The target is the PTS EIIA type-1 domain-containing protein from Tissierellia.

Target sequence: MMLGLFKKAIKIYSPMNGNVVDITEIDDPVFSQKMVGDGVAIIPESMDVLAPMDGEITQFFETGHAFSIKNSDIEILVHVGMDTVELKGEGFTKIKKVGDTVKHGDVILKVDLRKIEELGKKIDTPIVVMDAEDKEIKKITGAATAGETVIMEVK

Starting minibinder sequence: EDVLEFRLRKVVITVRWDPDGEPVVDVRLEGDPSEEDREEAEFFRRLFSEDVFQMYHNFLQRKRRERRQ

Co-folded model of the target and the binder:
Amino acid sequence: MMLGLFKKAIKIYSPMNGNVVDITEIDDPVFSQKMVGDGVAIIPESMDVLAPMDGEITQFFETGHAFSIKNSDIEILVHVGMDTVELKGEGFTKIKKVGDTVKHGDVILKVDLRKIEELGKKIDTPIVVMDAEDKEIKKITGAATAGETVIMEVK
Amino acid sequence: EDVLEFRLRKVVITVRWDPDGEPVVDVRLEGDPSEEDREEAEFFRRLFSEDVFQMYHNFLQRKRRERRQ
Repeated sequence: MMLGLFKKAIKIYSPMNGNVVDITEIDDPVFSQKMVGDGVAIIPESMDVLAPMDGEITQFFETGHAFSIKNSDIEILVHVGMDTVELKGEGFTKIKKVGDTVKHGDVILKVDLRKIEELGKKIDTPIVVMDAEDKEIKKITGAATAGETVIMEVK
Repeated sequence: EDVLEFRLRKVVITVRWDPDGEPVVDVRLEGDPSEEDREEAEFFRRLFSEDVFQMYHNFLQRKRRERRQ
């Protein structure tokens, strides 16, 4: 009996310190119903938002609250907080820009989480694979350290 | 032009993106709609206008261009 087939998995690292949950557990139907992809969310505790994988930044709102990053296989959306586009950039500082090539752990943006909450927004941060349709995603939930903890493996 | 269409009872939802990448959501009601149908239509209009759908659409458009190459 053949007992295995080795496939190369793409490791996705936590962009922030915090607690990782399945995307289905957050209170936003666009994300929780996987309308834009499948993944996890982090309930964050840190200000730096790090690149979750090696890749190229493909989208980054002028307001600084959400970006996407791609490699040869997948593209990932990171959306800091809920409805945070409405803050018009308050609480966010962009460090990178569209077209930048980054390595996992590079700082992409900074967020003032206390300011976000003072302005009445949730800080739950989706991290989703937009081209998840034909992928196998292993989700690793629980406590995470930015740039160190693997939160998803994608095949 | 990419267009997404959803049909739910008496509500027809069409999402397209203008040349600047901004979503344009058209929600229309067919037949003899109730107040509940009208409220449902407004909910979907707001839902499909989210900034996240803009990012997802841009992703789809880039993938389409890459396949043509």

All structures and effects on binding described here are computed, and none has been tested by experiment.

In terms of predicted binding, the variant with Glu50Lys and Asp51Trp in the binder's second helix is a step backward from the starting design. The mutations remove two adjacent negative charges, putting a positive charge and a bulky aromatic ring in their place. Neither sequence can be placed on the target with confidence, so the decline cannot be traced to particular contacts. The starting sequence remains the working design, the one on which variants are built and against which they are judged.

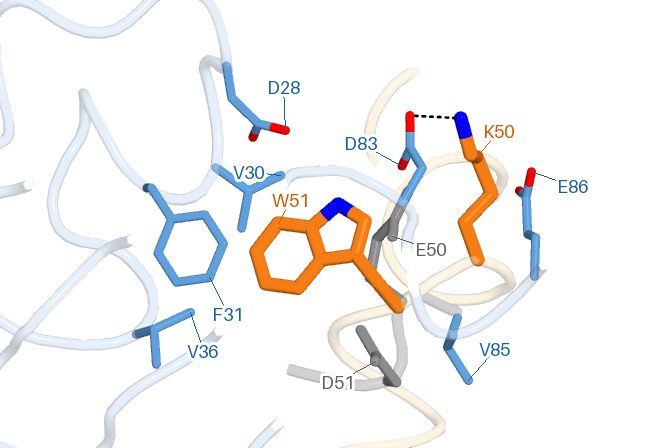
Binder mutations Glu50Lys and Asp51Trp, with old side chains in gray, new ones in orange, and target residues including Asp28, Phe31, Asp83 and Val85 in blue. The close-ups each come from a single predicted structure, whose polar contacts are dashed; the text counts only contacts that most of the models share.

The variant with Tyr56Phe and Phe59Glu is expected to bind more weakly than the working design. Farther along the binder's second helix, position 56 loses its hydroxyl group and position 59 exchanges an aromatic ring for a carboxylate. The binding geometry is uncertain before and after, and the effects of the two mutations cannot be separated. Neither is kept.

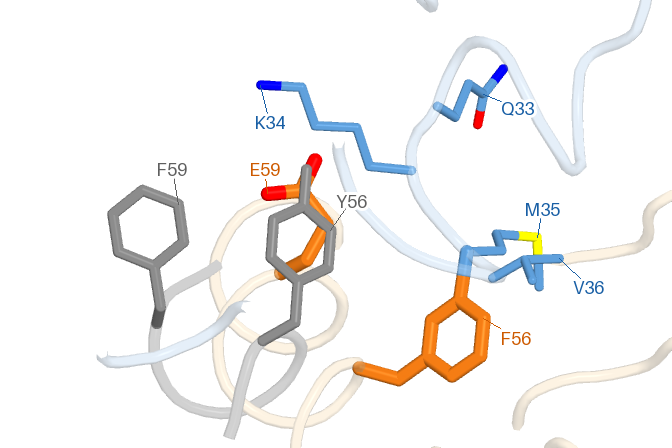
Tyr56Phe and Phe59Glu with target Gln33, Lys34, Met35 and Val36, the previous binder superimposed on the variant's pose.

Carrying Lys63Tyr, the modeled complex appears less stable than that of the working design. A flexible, positively charged side chain late in the binder's second helix becomes a neutral aromatic one. There is again no dependable interface from which to read a cause, and the lysine stays.

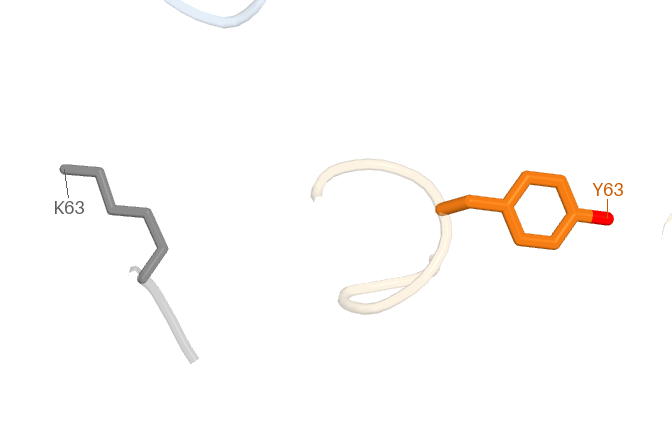
Lys63Tyr, with the previous binder superimposed on the variant's pose and no target residue near enough to be drawn.

For predicted binding, Asp51Leu is a setback relative to the working design. Leucine is roughly similar to aspartate in shape but has no charge and cannot form side-chain hydrogen bonds. Making this position of the binder's second helix hydrophobic leaves the placement on the target unresolved, and the mutation is dropped.

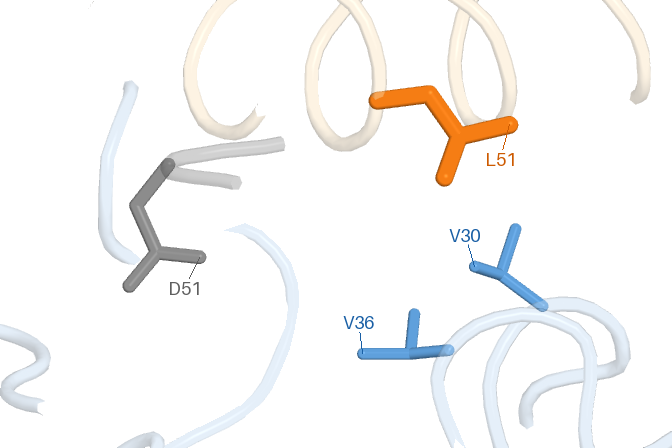
Asp51Leu with target Val30 and Val36, the previous binder overlaid on the variant's pose.

The variant combining Phe48Tyr and Arg62Met has weaker computed binding than the working design. It adds a hydroxyl group in the loop before the binder's second helix and removes a positive charge from the helix itself. With neither complex well defined, contacts offer no explanation, and both original residues are retained.

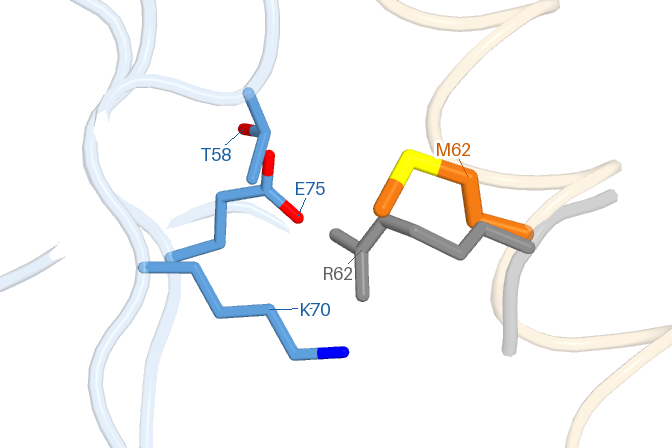
Arg62Met with target Thr58, Lys70 and Glu75.

With Val52Pro and Phe53Met, the complex is predicted to be less stable than that of the working design. These neighbors lie early in the binder's second helix, and no reliable contacts can be assigned to them before or after the change. Proline lacks a backbone amide hydrogen and restricts backbone geometry, so it may disturb the helix, although this comparison alone cannot single it out. The pair is not adopted.

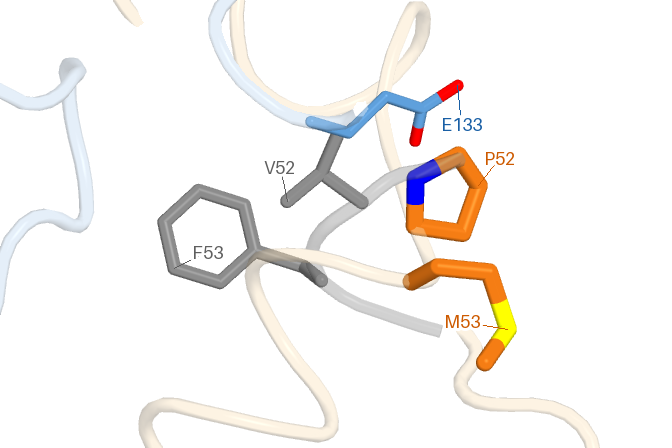
Val52Pro and Phe53Met with target Glu133, the previous binder overlaid on the variant's pose.

In terms of predicted binding, Phe53Met alone is a large improvement over the working design. The binder now takes up a well-defined position, with its Met53 resting against Met35 and Val36 in a target loop. A plausible reading is that flexible, unbranched methionine adapts to this hydrophobic surface where a rigid phenyl ring fits poorly. Because the preceding variant differs from this one only by Val52Pro, the proline evidently cancels the benefit. Phe53Met is carried forward into the working design.

In this model, the binder's second helix supplies much of the interface. Binder Val52 and Met55 lie against largely hydrophobic parts of the target, while the rings of binder Tyr56 and Phe59 both reach target Met130.

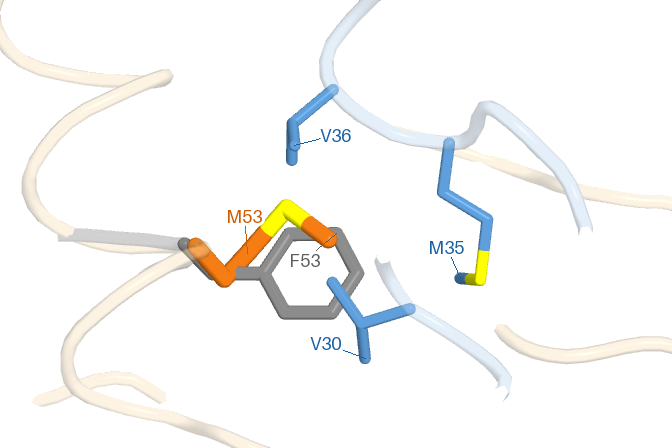
Phe53Met with target Val30, Met35 and Val36.

The variant with Phe44Leu and Val52Pro is predicted to bind far more weakly than the new working design. Before mutation, Phe44 in the binder's first helix lies against target Pro29 and Met35, and binder Val52 nestles among target Val30, Phe31, Val36 and His79. Afterward, the binder has no well-defined position. Compact, branched valine seems well matched to that cluster, and proline may alter both the packing and the helix backbone. This agrees with the earlier proline result, though losing the ring at binder position 44 may also contribute. Both mutations are discarded.

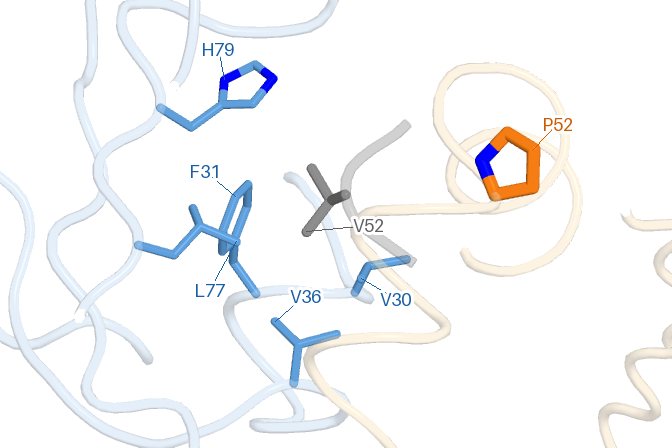
Val52Pro with target Val30, Phe31, Val36, Leu77 and His79, the variant superimposed on the working design's pose.

Carrying Phe59Leu, the modeled complex appears much less stable than that of the working design. Binder Phe59 lies against target Glu75, Met130 and Asp131, whereas the leucine variant cannot be reliably positioned. Leucine is also hydrophobic, so in this setting the size or flat face of the ring probably matters, perhaps because it spans the target methionine and the aliphatic portions of the nearby acidic side chains. The working design keeps its phenylalanine.

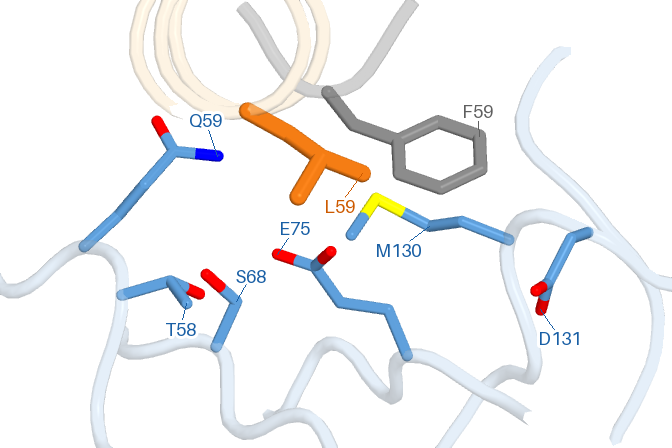
Phe59Leu with target residues including Gln59, Glu75, Met130 and Asp131, the variant superimposed on the working design's pose.

In terms of computed binding, Met55Tyr with Phe59Tyr is a large step backward from the working design. Binder Met55 makes a backbone hydrogen bond with target Gln59 and fits among target Gln59, Phe61, Ala66, Phe67, Ser68 and Leu77, mostly strand residues. Neither these contacts nor those of binder Phe59 can be followed into the variant, whose placement is uncertain. Tyrosine may be too broad and rigid for the methionine's site, or the added hydroxyl at binder position 59 may be poorly accommodated. Neither mutation is carried forward.

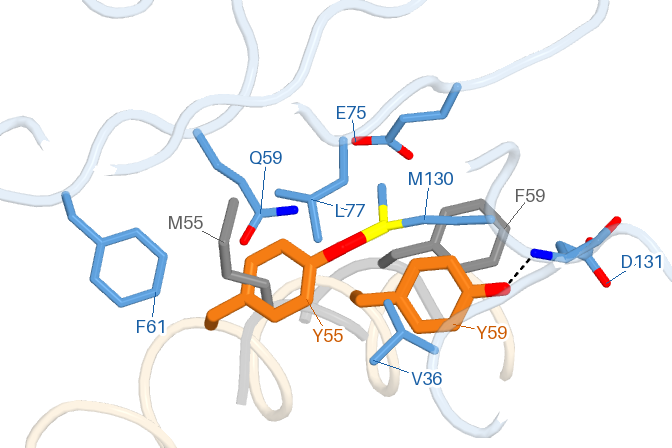
Met55Tyr and Phe59Tyr with target residues including Gln59, Phe61, Glu75, Leu77 and Met130.

For the variant with Ile13Tyr and Phe59Arg, expected binding is far weaker than that of the working design. Ile13, in the binder's second strand, only grazes target Met35, while binder Phe59 sits beside the acidic target residues Glu75 and Asp131. Arginine could in principle pair with either carboxylate, yet the variant yields no trustworthy arrangement of the two chains. Complementary charge may be a poor substitute for the ring's packing, although the bulkier residue at binder position 13 could share the blame. The working design is unchanged.

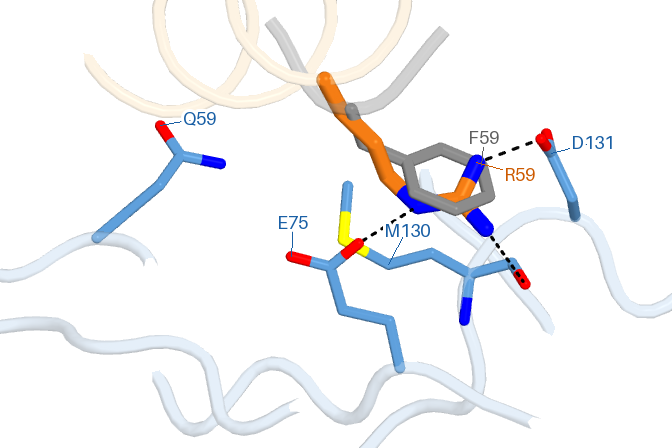
Phe59Arg with target Gln59, Glu75, Met130 and Asp131.

With Ser49Trp and Phe59Asn, the predicted complex appears far less stable than that of the working design. Ser49, in the loop between the binder's helices, hydrogen-bonds to target Asp28 and touches target Val30. Tryptophan removes its hydroxyl and demands much more room, while asparagine at binder position 59 offers little nonpolar surface to target Met130. Either change could explain why the binder no longer settles in a definite position, and both are set aside.

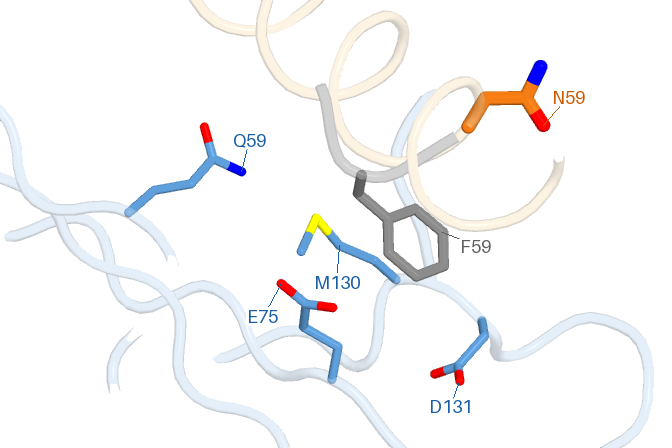
Phe59Asn with target Gln59, Glu75, Met130 and Asp131, the variant overlaid on the working design's pose.

For predicted binding, Tyr56Leu with Phe59Leu is a step down from the working design. Binder Tyr56 rests on target Val36 and Met130, but its replacement only brushes target Met35 and Val36. Binder Leu59 still meets target Met130 and Asp131 while losing contact with target Glu75. The whole binder also shifts. Its Phe48 and Ser49 leave target Val30, and the hydrogen bond from Ser49 to target Asp28 disappears. In exchange, binder Leu47, Gln54 and Met55 gain contacts with target Val30, Phe61 and Phe31, respectively.

The decline is smaller than with Phe59Leu alone, so a ring at binder position 59 is not essential for a defined interface. The rearrangement may partly compensate for the smaller side chains, but the working design retains both aromatic residues.

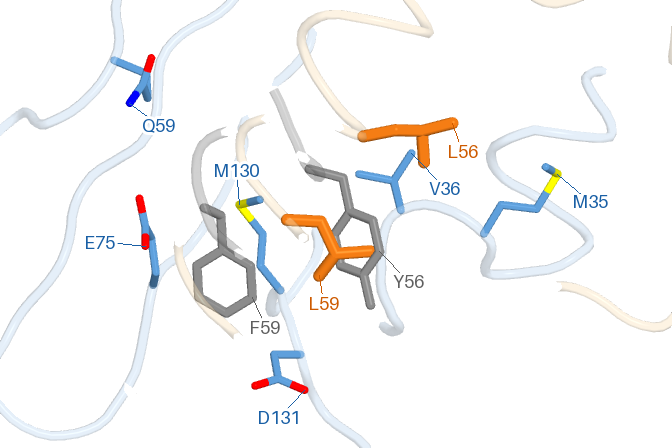
Tyr56Leu and Phe59Leu with target residues including Met35, Val36, Glu75, Met130 and Asp131.

The variant with Tyr56Val and Lys63His is computed to bind much more weakly than the working design. Binder Lys63 makes only glancing contact with target Asp131, in contrast to the fuller packing of binder Tyr56 on target Val36 and Met130. Once both are mutated, the binder's orientation becomes uncertain. Valine is short and, being beta-branched, less suited to a helix, which makes it a likely contributor, but its effect is not isolated. Neither mutation is kept.

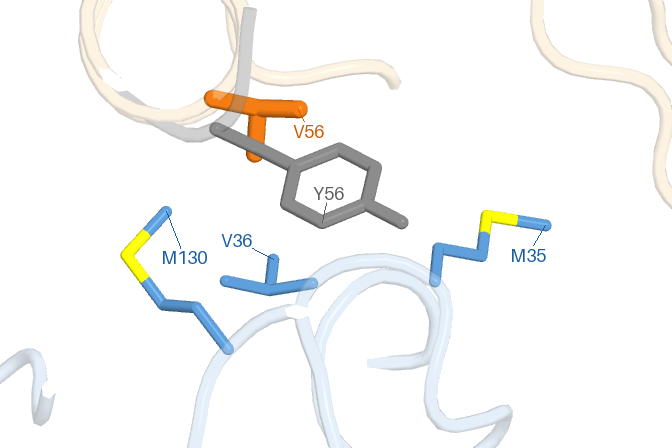
Tyr56Val with target Met35, Val36 and Met130.

Carrying Leu8Phe and Phe43Arg, the modeled complex appears more stable than that of the working design. In the binder's first strand, Leu8 contacts target Gln33, and the larger Phe8 reaches target Met35 as well. In the binder's first helix, Phe43 lies against target Pro29, whereas Arg43 only skims target Asp27 and Pro29. Elsewhere, binder Ser49 loses its contact with target Val30. The gain may come from fuller coverage of the target methionine, from a positive charge near an acidic loop, or from both, although the arginine forms no salt bridge in this model. Both mutations enter the working design.

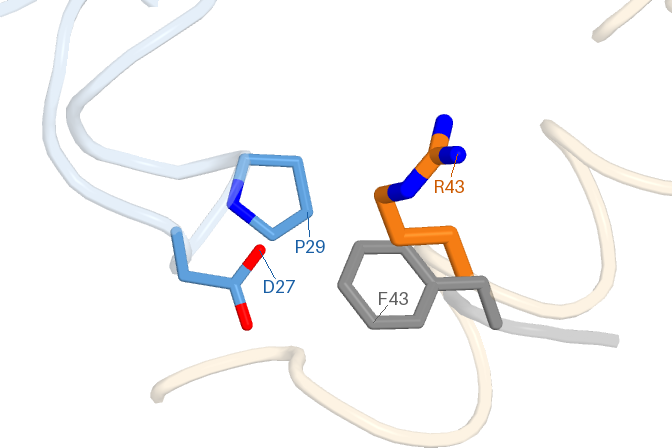
Phe43Arg with target Asp27 and Pro29.

In terms of predicted binding, Glu40Leu with Leu47His is an improvement over that working design. In the binder's first helix, position 40 trades a hydrogen bond to target Gln33 for packing against the same residue. In the following loop, binder Leu47 lies against target Asp27 and Pro29, whereas His47 contacts target Asp83 and hydrogen-bonds to it. Binder Arg43 now forms a salt bridge with target Asp27, and binder Ser49 regains its contact with target Val30. Histidine plausibly suits these acidic surroundings better than leucine and may leave room for the arginine to approach, though neither mutation is assessed alone. Both are kept.

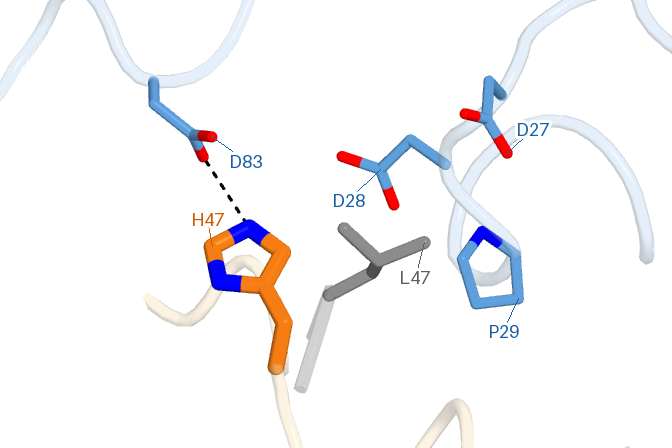
Leu47His with target Asp27, Asp28, Pro29 and Asp83.

The best design in the series carries Leu8Phe, Glu40Leu, Phe43Arg, Leu47His and Phe53Met. It has a confidently modeled interface and is predicted to bind far better than the starting design.

Final minibinder sequence: EDVLEFRFRKVVITVRWDPDGEPVVDVRLEGDPSEEDRELAERFRRHFSEDVMQMYHNFLQRKRRERRQ

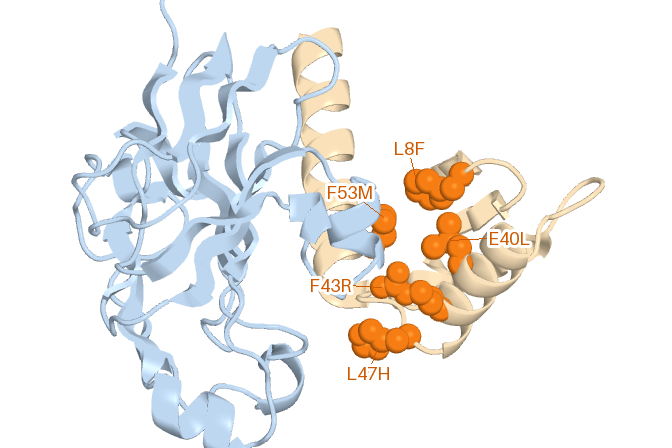
The whole final complex, with the target in pale blue, the binder in pale orange, and side chains that differ from the start as orange spheres.

For this target, the predictions favor a binder helix that presents closely fitted hydrophobic side chains. The clearest preference is for flexible methionine over phenylalanine at binder position 53, beside target Met35. Around it, the favored helix has a compact valine at 52 against target Val30, Phe31, Val36 and His79, a methionine at 55 against the target's strands, and aromatic rings at 56 and 59 on target Met130. Binder Phe6, Phe8, Ile13, Phe44 and Phe48 add nonpolar cover around target Met35, and binder Leu40 rests on target Gln33.

Around this core, the predictions favor polar partners for the target's charged residues. Binder Arg43, Ser49 and His47 engage target Asp27, Asp28 and Asp83, respectively. Binder Arg62 pairs with target Glu75 despite lying near the like charge of target Lys70, which in turn pairs with binder Glu66. Binder Asp51 hydrogen-bonds to target His65 and His79, and binder Asn58 to target Gln59. Most of these preferences rest on modeled contacts or paired mutations, so their individual weights are uncertain. The predictions disfavor proline at binder position 52, hydrophobic replacements for Asp51 and, more tentatively, bulky rings at 49 or 55. They also argue for keeping binder Tyr56 and Phe59, since every variant that replaces either ranks below the design from which it is made.